The target is a cyclic nucleotide-binding domain-containing protein from Betaproteobacteria.

Target sequence: MSNFQIEEFSAGQTIFKLGDPATHLYFLEKGEVELIDKNERVFGVIPQGQSFGEAAILSGGIRGASIRAKGDVLCKKINNQEAAELLSTYSPLLVVIMEALLLQQTMNNAVKNT

Starting antibody Fv, with heavy and light chains each numbered sequentially: VH: EVQLEQSGAELMKPGASVKISCKATGYNFTDYFIEWIKQRPGHSLEWIGEIYVGSGKTYYNEKVKGKVTFTADASSNTAYMQLSSLTSEDSAVYYCARYSKDGDYWGQGTTLTVSS VL: DIELTQSPATLSVTPGDSVSLSCRASQSVEVLLHWYQQKSHESPRLLIKYATTRLSGIPSRFSGSGSGTDFTLSINSVETEDFGVYFCQQINSYPYTFGGGTKLDIK

Predicted complex (target, then binder):
């Protein structure tokens, strides 16, 4: 029936931190979230209707930024195992492509932080 | 304590415009959406739309596009709804509301009467 | 737009009775459905969010159930303060439509 859970966050609440295990993929149903770097600096905003936390698709994925609710936020979330199962029902090629893009993003971030 | 206080009742003629205010106290105004809801006598509630005060971003029921404009003034903690080109179908009680994780808060309602 | 059909339109009961109010959506809204109470000459008040989650301060005699297209608000042992109109609202998709309401009247 439903592979996702509803979770609400209050303004200023941290959703996950840089370096945390990527356990869930999130869909931003209402509100906005901030991307925060290791120096506590906001470097991006994710608007309503987008997803975040895609590292959950990777086996052993790690959060590449902290995410904080900018105001009140409503999310749908799905754990990494259920996300992998859901994607595999659509196309195995899609999973491969998404993994490759996420790994390339991870390598780019590592180079940038050196 | 969270409170939303709306402006007083309005008696208007067709074709005019009106601006209804909603003053918020007791919370950080820019962190929340303000919802606008219409209720005509003997009818159900009708969602008009909402504004995210922090960014000023607005979302409207398509049925009211072109009739309604939302604004907000962070310095006075006040949200506004303007209705233009008024008709008798606009006669209703209008509410502002704030939903949050812990519950909802509603203004007391503003009665708008449009008559010739 | 997602239509919400509430039934019955009016429900006449004696205090102490238990009642169930129905809300049916024209398409699935998952669990993204809220229940409100509106007493005469008052603003609405949220009772149940996300189909089943009762807000703090709402008496335990109120409970919500359902998902998808069929939802129920139950009031166990109605009290005199419970009379009024009850609305469901979906927040699955814009516009966030309301049902037509169920009026709970004293018999």
């Amino acid at each position: 029936m439903s592979n996702f859970q509803i979770e609400e966050f209050s303004a200023g609440q941290t959703i996950f931190k840089l370096g945390d295990p990527a356990t869930h993929l999130y869909f931003l149903e209402k509100g906005e979230v901030e991307l925060i770097d290791k120096n506590e600096r906001v470097f991006g905003v994710i608007p309503q209707g987008q997803s975040f936390g895609e590292a959950a698709i990777l086996s052993g994925g790690i959060r590449g930024a902290s995410i904080r609710a900018k105001g009140d936020v409503l999310c749908k979330k799905i754990n990494n195992q259920e996300a992998a199962e859901l994607l595999s029902t659509y196309s195995p090629l899609l999973v491969v492509i998404m993994e490759a893009l996420l790994l390339q993003q991870t390598m780019n971030n590592a180079v940038k932080n050196t | 304590e969270v409170q939303l206080e709306q402006s007083g009742a309005e008696l208007m003629k067709p074709g005019a415009s009106v601006k209804i205010s909603c003053k918020a106290t007791g919370y950080n105004f820019t962190d929340y959406f303000i919802e606008w809801i219409k209720q005509r006598p003997g009818h159900s509630l009708e969602w008009i739309g909402e504004i995210y005060v922090g960014s000023g971003k607005t979302y409207y029921n398509e049925k009211v596009k072109g009739k309604v404009t939302f604004t907000a003034d962070a310095s006075s903690n006040t949200a506004y709804m303007q209705l233009s080109s008024l008709t008798s179908e606009d006669s209703a009680v209008y509410y502002c509301a704030r939903y949050s994780k812990d519950g909802d808060y509603w203004g007391q309602g503003t009665t708008l009467t449009v008559s010739s | 737009d997602i239509e919400l059909t509430q039934s019955p339109a009016t429900l006449s009961v004696t205090p102490g009775d238990s009642v169930s109010l129905s809300c049916r959506a024209s398409q699935s809204v998952e669990v993204l459905l809220h229940w409100y109470q509106q007493k005469s000459h008052e603003s609405p008040r949220l009772l149940i969010k996300y189909a089943t989650t009762r807000l703090s301060g709402i008496p335990s005699r109120f409970s919500g159930s359902g998902s998808g297209t069929d939802f129920t608000l139950s009031i166990n042992s109605v009290e005199t303060e419970d009379f009024g109109v009850y609305f469901c609202q979906q927040i699955n998709s814009y516009p966030y439509t309301f049902g037509g309401g169920t009026k709970l009247d004293i018999k």

No binding was measured; every structure and outcome described here is a computed prediction.

Does S to H at position 100 of the heavy chain hurt binding?

Prediction: No, binding is essentially unchanged. In CDR-H3, serine and histidine alike only graze target D72, so the larger side chain seems to add nothing. The starting antibody remains the template, the best design so far, on which each new one is built.

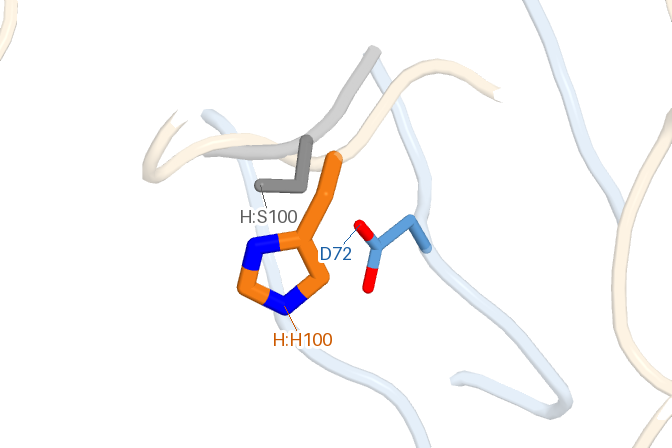
Heavy S to H at position 100 beside target D72, with the old side chain gray, the new one orange and the target blue. These views use one predicted model apiece and draw its polar contacts as dashes; the text goes by what most predictions agree on, which may be fewer bonds.

Are heavy Y to S at position 52 and light Y to H at position 50 together likely to strengthen binding?

Prediction: Yes, likely. In CDR-H2, heavy Y52 lies against target E32 and G71 and hydrogen bonds to the G71 backbone, whereas serine bonds to E32. In CDR-L2, light H50 still rests on target E8 and L74, without the tyrosine's I6 contact or bond to E8. Heavy T30 and D31 now engage target K70, and the backbone bond of heavy D31 moves from target D72 to G71. Removing a bulky ring may let CDR-H1 settle differently, but neither mutation can be credited alone. Both enter the template.

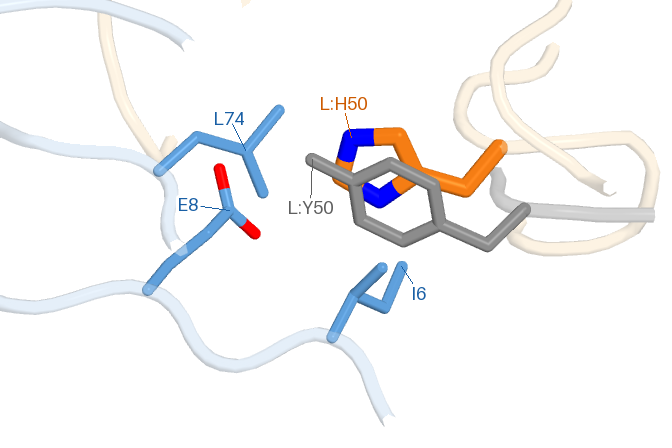
Light Y to H at position 50, with target I6, E8 and L74.

Which tag fits heavy Y to K at position 32: better, worse or tie?

Prediction: Tie. This CDR-H1 tyrosine touches target G71 and D72 and hydrogen bonds to D72. Lysine forms a salt bridge with D72, but heavy T30 and D31 release target K70, which may cancel the gain. The template keeps tyrosine.

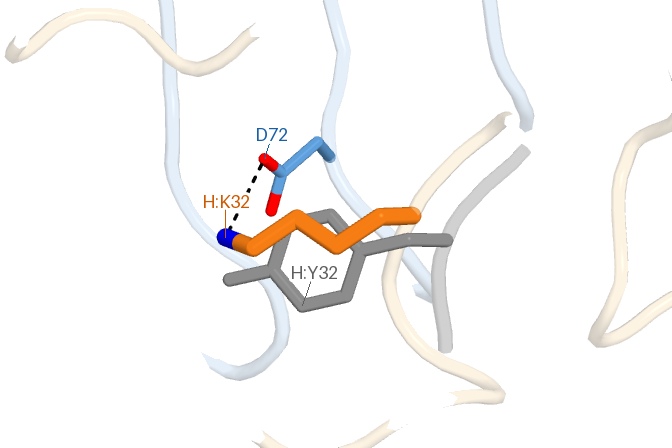
Heavy Y to K at position 32 near target D72, with the old binder laid onto the new pose.

What consequence do light E to D at position 30 and light Y to F at position 96 have for binding?

Prediction: Binding becomes much weaker. Light D30 in CDR-L1 preserves the salt bridge to target K76. In CDR-L3, light F96 lacks the hydroxyl that bonds to target Q48 and the E29 backbone, and several heavy chain contacts also disappear. Losing that polar group is a plausible cause, though the shorter acid may contribute. Neither mutation is kept.

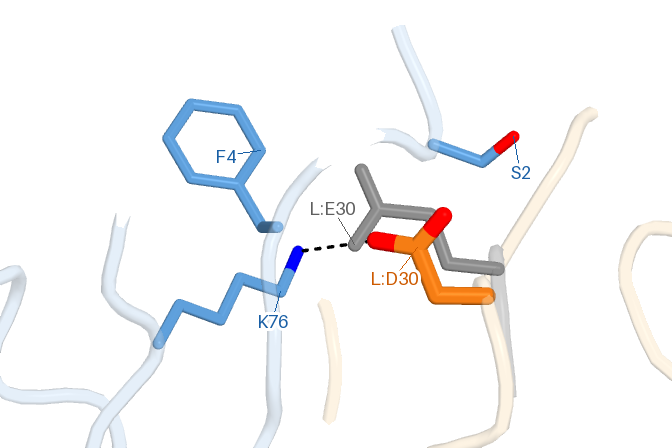
Light E to D at position 30, with target S2, F4 and K76.

Does heavy K to L at position 101 hurt binding?

Prediction: Yes, it hurts. Leucine retains this CDR-H3 residue's contacts with target E8 and D72 and adds F9, while heavy Y99 loses target V73 and light Y96 loses its bond to target E29. A positive charge probably suits a spot between acidic residues better than a hydrocarbon does. Lysine stays.

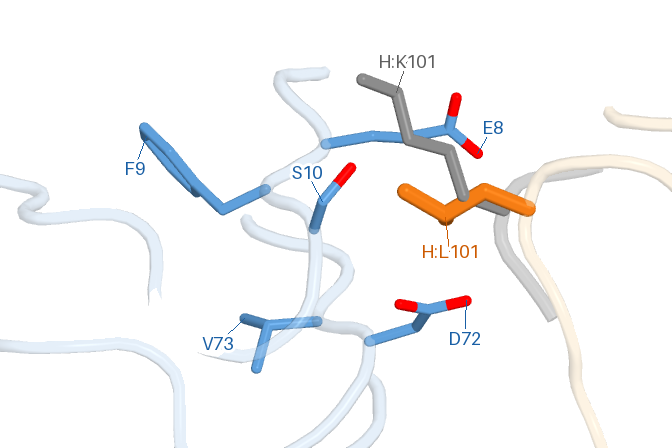
Heavy K to L at position 101, with target E8, F9 and D72.

Are light K to I at position 49 and light I to V at position 91 likely to strengthen binding?

Prediction: No, they probably weaken it greatly. In the template, the framework residue light K49 pairs with target E8, and light I91 in CDR-L3 leans on target K30. The mutated antibody cannot be placed reliably, so its contacts are unknown. Removing the salt bridge may be the larger cost, but the mutations are not tested separately. Both are dropped.

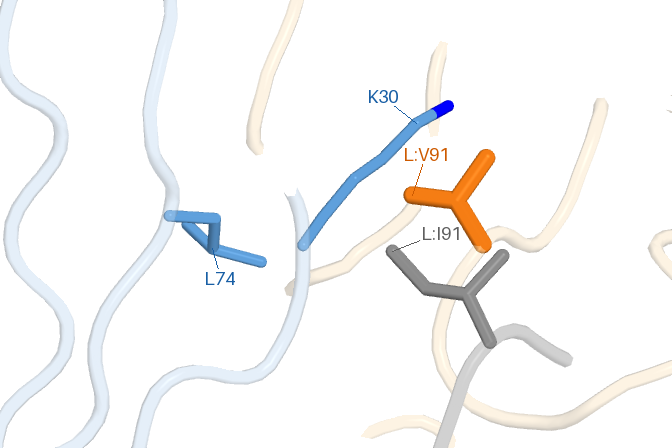
Light I to V at position 91, with target K30 and L74.

Is the design with light L to Y at position 32 better, worse or a tie?

Prediction: Worse, by a wide margin. This CDR-L1 leucine fits against target I6 and E29, and with tyrosine no dependable arrangement of the complex emerges. The ring may be too large for the space. The template keeps leucine.

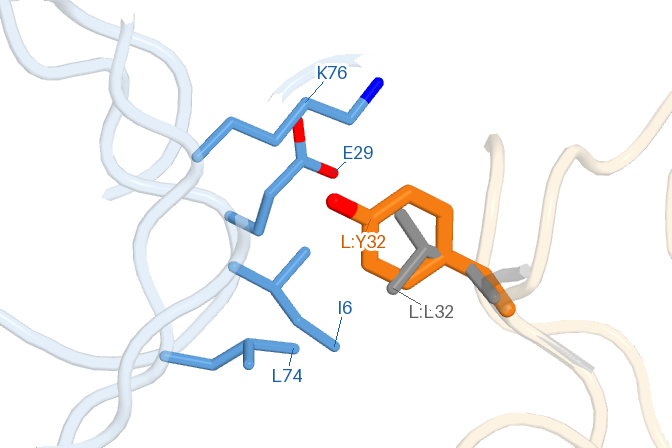
Light L to Y at position 32, with target I6, E29, L74 and K76.

What happens to binding with heavy Y to M at position 32 and heavy G to I at position 54?

Prediction: It becomes weaker. Methionine cannot reproduce the tyrosine's hydrogen bond to target D72 and only brushes that residue. In CDR-H2, glycine skims target K70, while isoleucine finds no lasting partner. Heavy R98 gains a salt bridge to target D72, but this apparently fails to offset CDR-H1 losing its hold on target K70 and G71. Neither mutation carries forward.

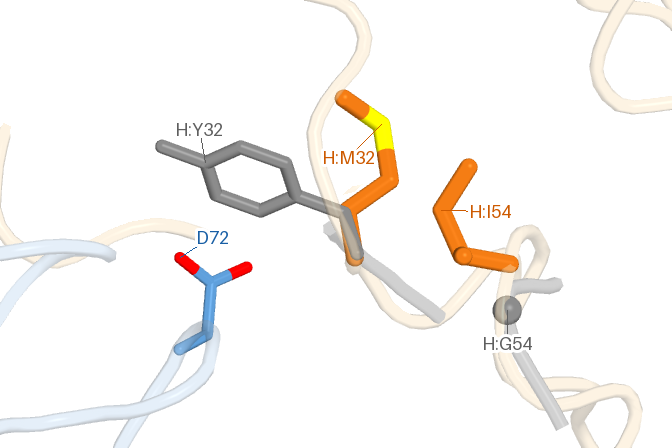
Heavy Y to M at position 32 and G to I at position 54, with target D72 and the old binder laid onto the new pose.

Does light Y to E at position 96 hurt binding?

Prediction: No, it helps. The tyrosine's hydrogen bonds to target Q48 and the E29 backbone give way to a salt bridge with target K30. Phenylalanine also gives up those bonds, but glutamate replaces them with a charge pair, which likely explains the gain. Light E96 joins the template.

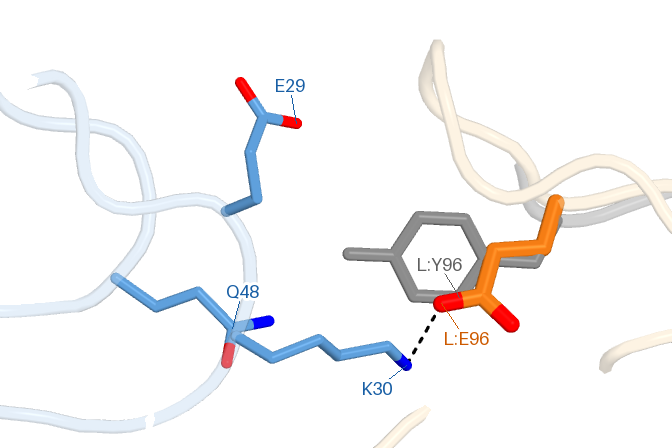
Light Y to E at position 96, with target E29, K30 and Q48.

Is heavy F to N at position 33 likely to strengthen binding?

Prediction: Yes, likely. The CDR-H1 phenylalanine covers target G31, E32 and Q48, whereas asparagine hydrogen bonds to Q48. Heavy K57 and Y59 also settle against target P47 and Q48, respectively, and heavy Y32 gains a bond to the target D72 backbone. A small amide seems to suit this polar patch better than a ring. Heavy N33 is carried forward.

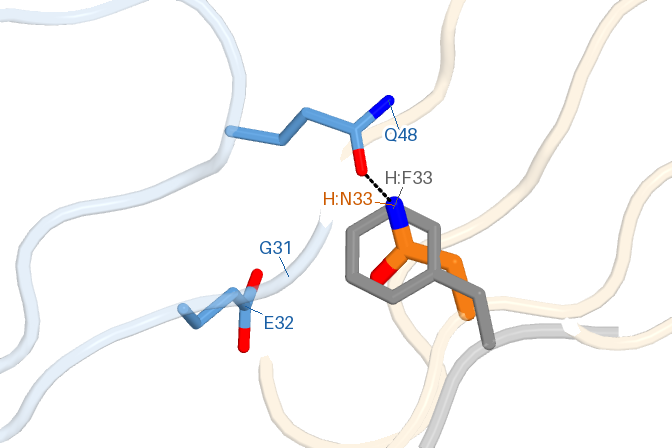
Heavy F to N at position 33, with target G31, E32 and Q48.

Better, worse or tie: which describes heavy N to L at position 33?

Prediction: Worse. Leucine touches target Q48 but cannot hydrogen bond to it, and heavy Y59 and light Y94 lose their bonds there too. New polar contacts from CDR-H2 do not make up the difference. Since leucine is close to asparagine in size, polarity probably matters here beyond simple fit. Asparagine stays.

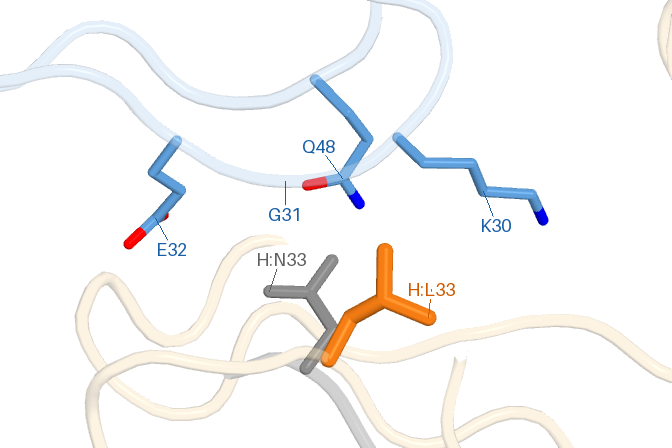
Heavy N to L at position 33, with target K30, G31, E32 and Q48.

What consequence does light I to F at position 91 have for binding?

Prediction: Essentially none. Phenylalanine keeps the isoleucine's contact with target K30 and also reaches L74. There appears to be room for a larger hydrophobic group, but no clear reward for it. The template is unchanged.

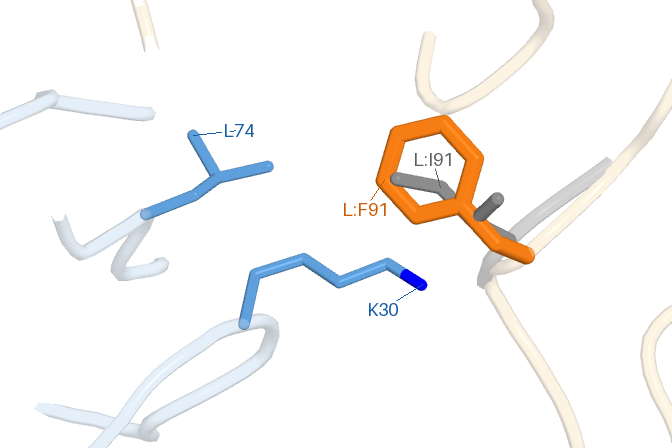
Light I to F at position 91, with target K30 and L74.

Do heavy Y to S at position 99 and light E to S at position 96 hurt binding?

Prediction: Yes, severely. Heavy Y99 in CDR-H3 nestles among target K30, D72, V73 and L74, bonding to E8 and the V73 backbone, while light E96 pairs with target K30. With both replaced, no trustworthy complex is modelled. Serine is presumably too short for either job, though the loss cannot be divided between them. Both mutations are discarded.

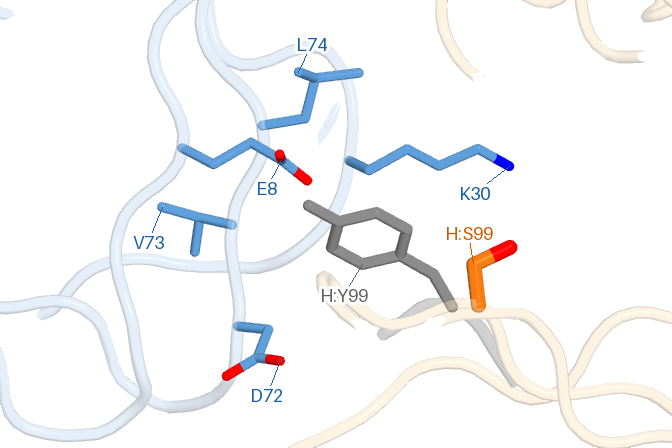
Heavy Y to S at position 99, with target E8, K30, D72, V73 and L74.

Is heavy Y to H at position 99 likely to strengthen binding?

Prediction: No, it probably weakens it. Histidine retains only the contact with target K30, giving up the hydrogen bonds and the stretch from D72 to L74. This suggests that the site needs the reach of tyrosine's ring and hydroxyl. Heavy Y99 remains.

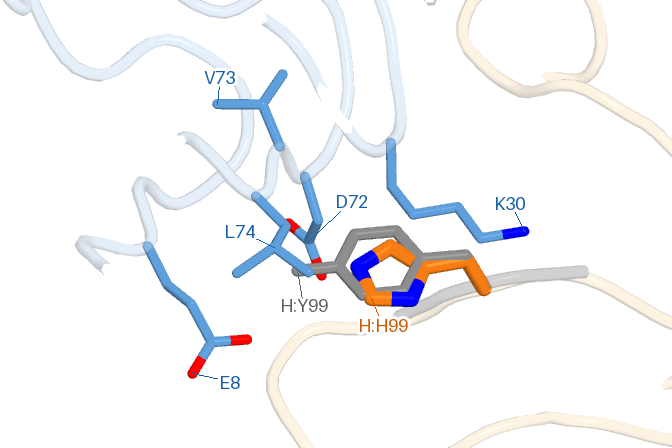
Heavy Y to H at position 99, with target E8, K30, D72, V73 and L74.

Which tag fits heavy D to G at position 31 with light E to Y at position 96: better, worse or tie?

Prediction: Worse. In CDR-H1, glycine keeps the backbone bond to target G71 but loses the aspartate's contact with K70. Light Y96 bonds to the target E29 backbone and touches K30 without a salt bridge. The earlier advantage of glutamate over tyrosine suggests that this reversal explains at least part of the loss. Neither mutation is kept.

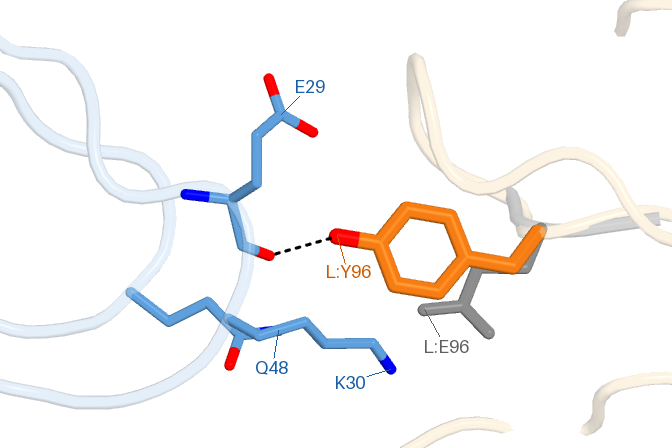
Light E to Y at position 96, with target E29, K30 and Q48.

How do heavy N to K at position 33 and heavy Y to V at position 99 affect binding?

Prediction: Binding becomes much weaker. Lysine forfeits the bond to target Q48 and sits at the edge of target K30, where like charges may repel. Valine keeps only a faint touch on target D72 from the tyrosine's broad network, and CDR-H1 slips off target K70. Either mutation could be costly, and the template stands.

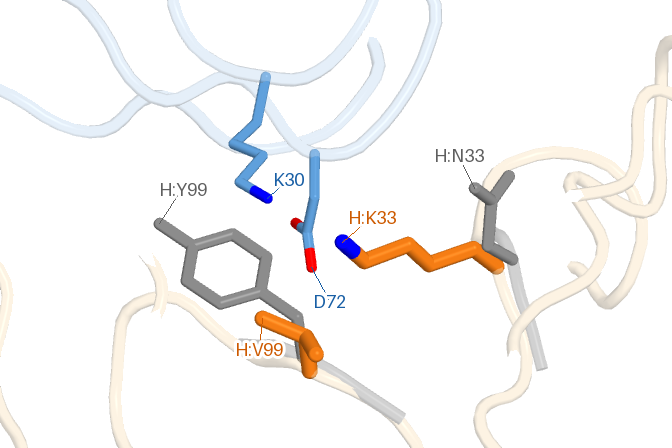
Heavy Y to V at position 99 and N to K at position 33, with target K30 and D72 and the old binder laid onto the new pose.

Does heavy D to Y at position 104 hurt binding?

Prediction: No, binding is about the same. The CDR-H3 aspartate has no consistent target partner, while tyrosine hydrogen bonds to target K30. Heavy E50 also pairs with that lysine, but light L32 loses target K76. Target K30 may already be well enough served that more partners add little. The mutation is not adopted.

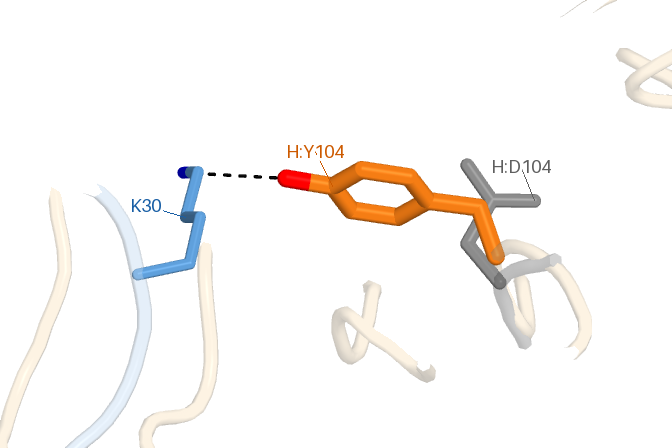
Heavy D to Y at position 104, with target K30.

Are heavy D to N at position 31 and heavy Y to R at position 32 likely to strengthen binding?

Prediction: No, they probably weaken it. Asparagine stays against target K70 and bonds to its backbone, replacing the backbone link to G71. Arginine trades the tyrosine's hydrogen bonds to target D72 for a salt bridge, and heavy T30 loses its bond to target K70. These exchanges do not clearly explain the decline. Neither mutation is kept.

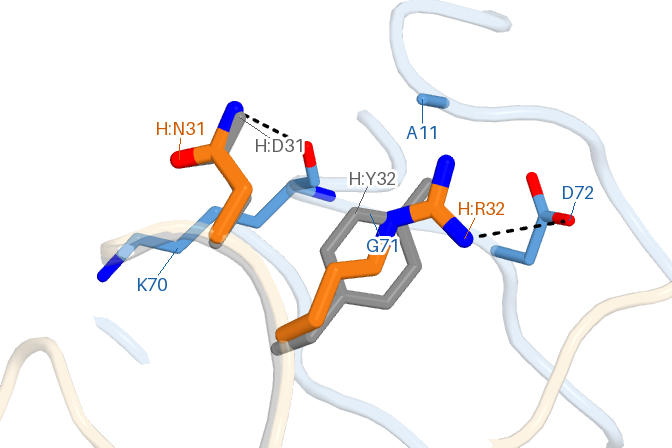
Heavy Y to R at position 32 and D to N at position 31, with target A11, K70, G71 and D72.

The best design overall carries heavy F to N at position 33, heavy Y to S at position 52, light Y to H at position 50 and light Y to E at position 96. It is predicted to bind far better than the starting antibody, and its interface is modelled with confidence.

Its sequence: VH: EVQLEQSGAELMKPGASVKISCKATGYNFTDYNIEWIKQRPGHSLEWIGEISVGSGKTYYNEKVKGKVTFTADASSNTAYMQLSSLTSEDSAVYYCARYSKDGDYWGQGTTLTVSS VL: DIELTQSPATLSVTPGDSVSLSCRASQSVEVLLHWYQQKSHESPRLLIKHATTRLSGIPSRFSGSGSGTDFTLSINSVETEDFGVYFCQQINSYPETFGGGTKLDIK

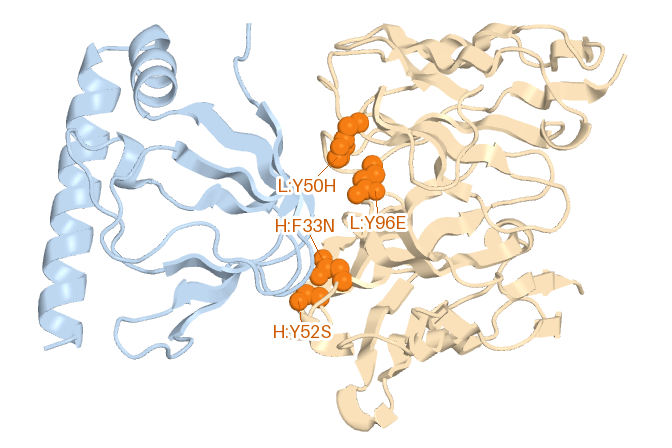
The whole final complex, with the target pale blue, the binder pale orange and the side chains that differ from the start as orange spheres.

The predictions favor a binder that answers this target's exposed charges. Acids at light 96 and heavy 35 meet target K30, an acid at light 30 meets target K76, and lysines at light 49 and heavy 101 lie by target E8. They also favor tyrosine at heavy 99, which spans target E8, K30 and D72 to L74, and a CDR-H1 loop whose heavy T30, D31 and Y32 follow target K70 to D72.

Near target Q48 and E32, small polar side chains are preferred: asparagine at heavy 33 and serine at heavy 52, the latter supported only in combination with light H50. Light 32 does best with leucine, while light 91 accepts isoleucine or phenylalanine.

The predictions argue against a hydrophobic residue at heavy 33 or 101, a smaller one at heavy 99, tyrosine at light 32, and removing the acid at light 96. Stripping the charge from light 49 is also suspect, though tested only in a pair. Extra contacts from light 91 or heavy 104, or a salt bridge from heavy 32, bring no expected gain in binding.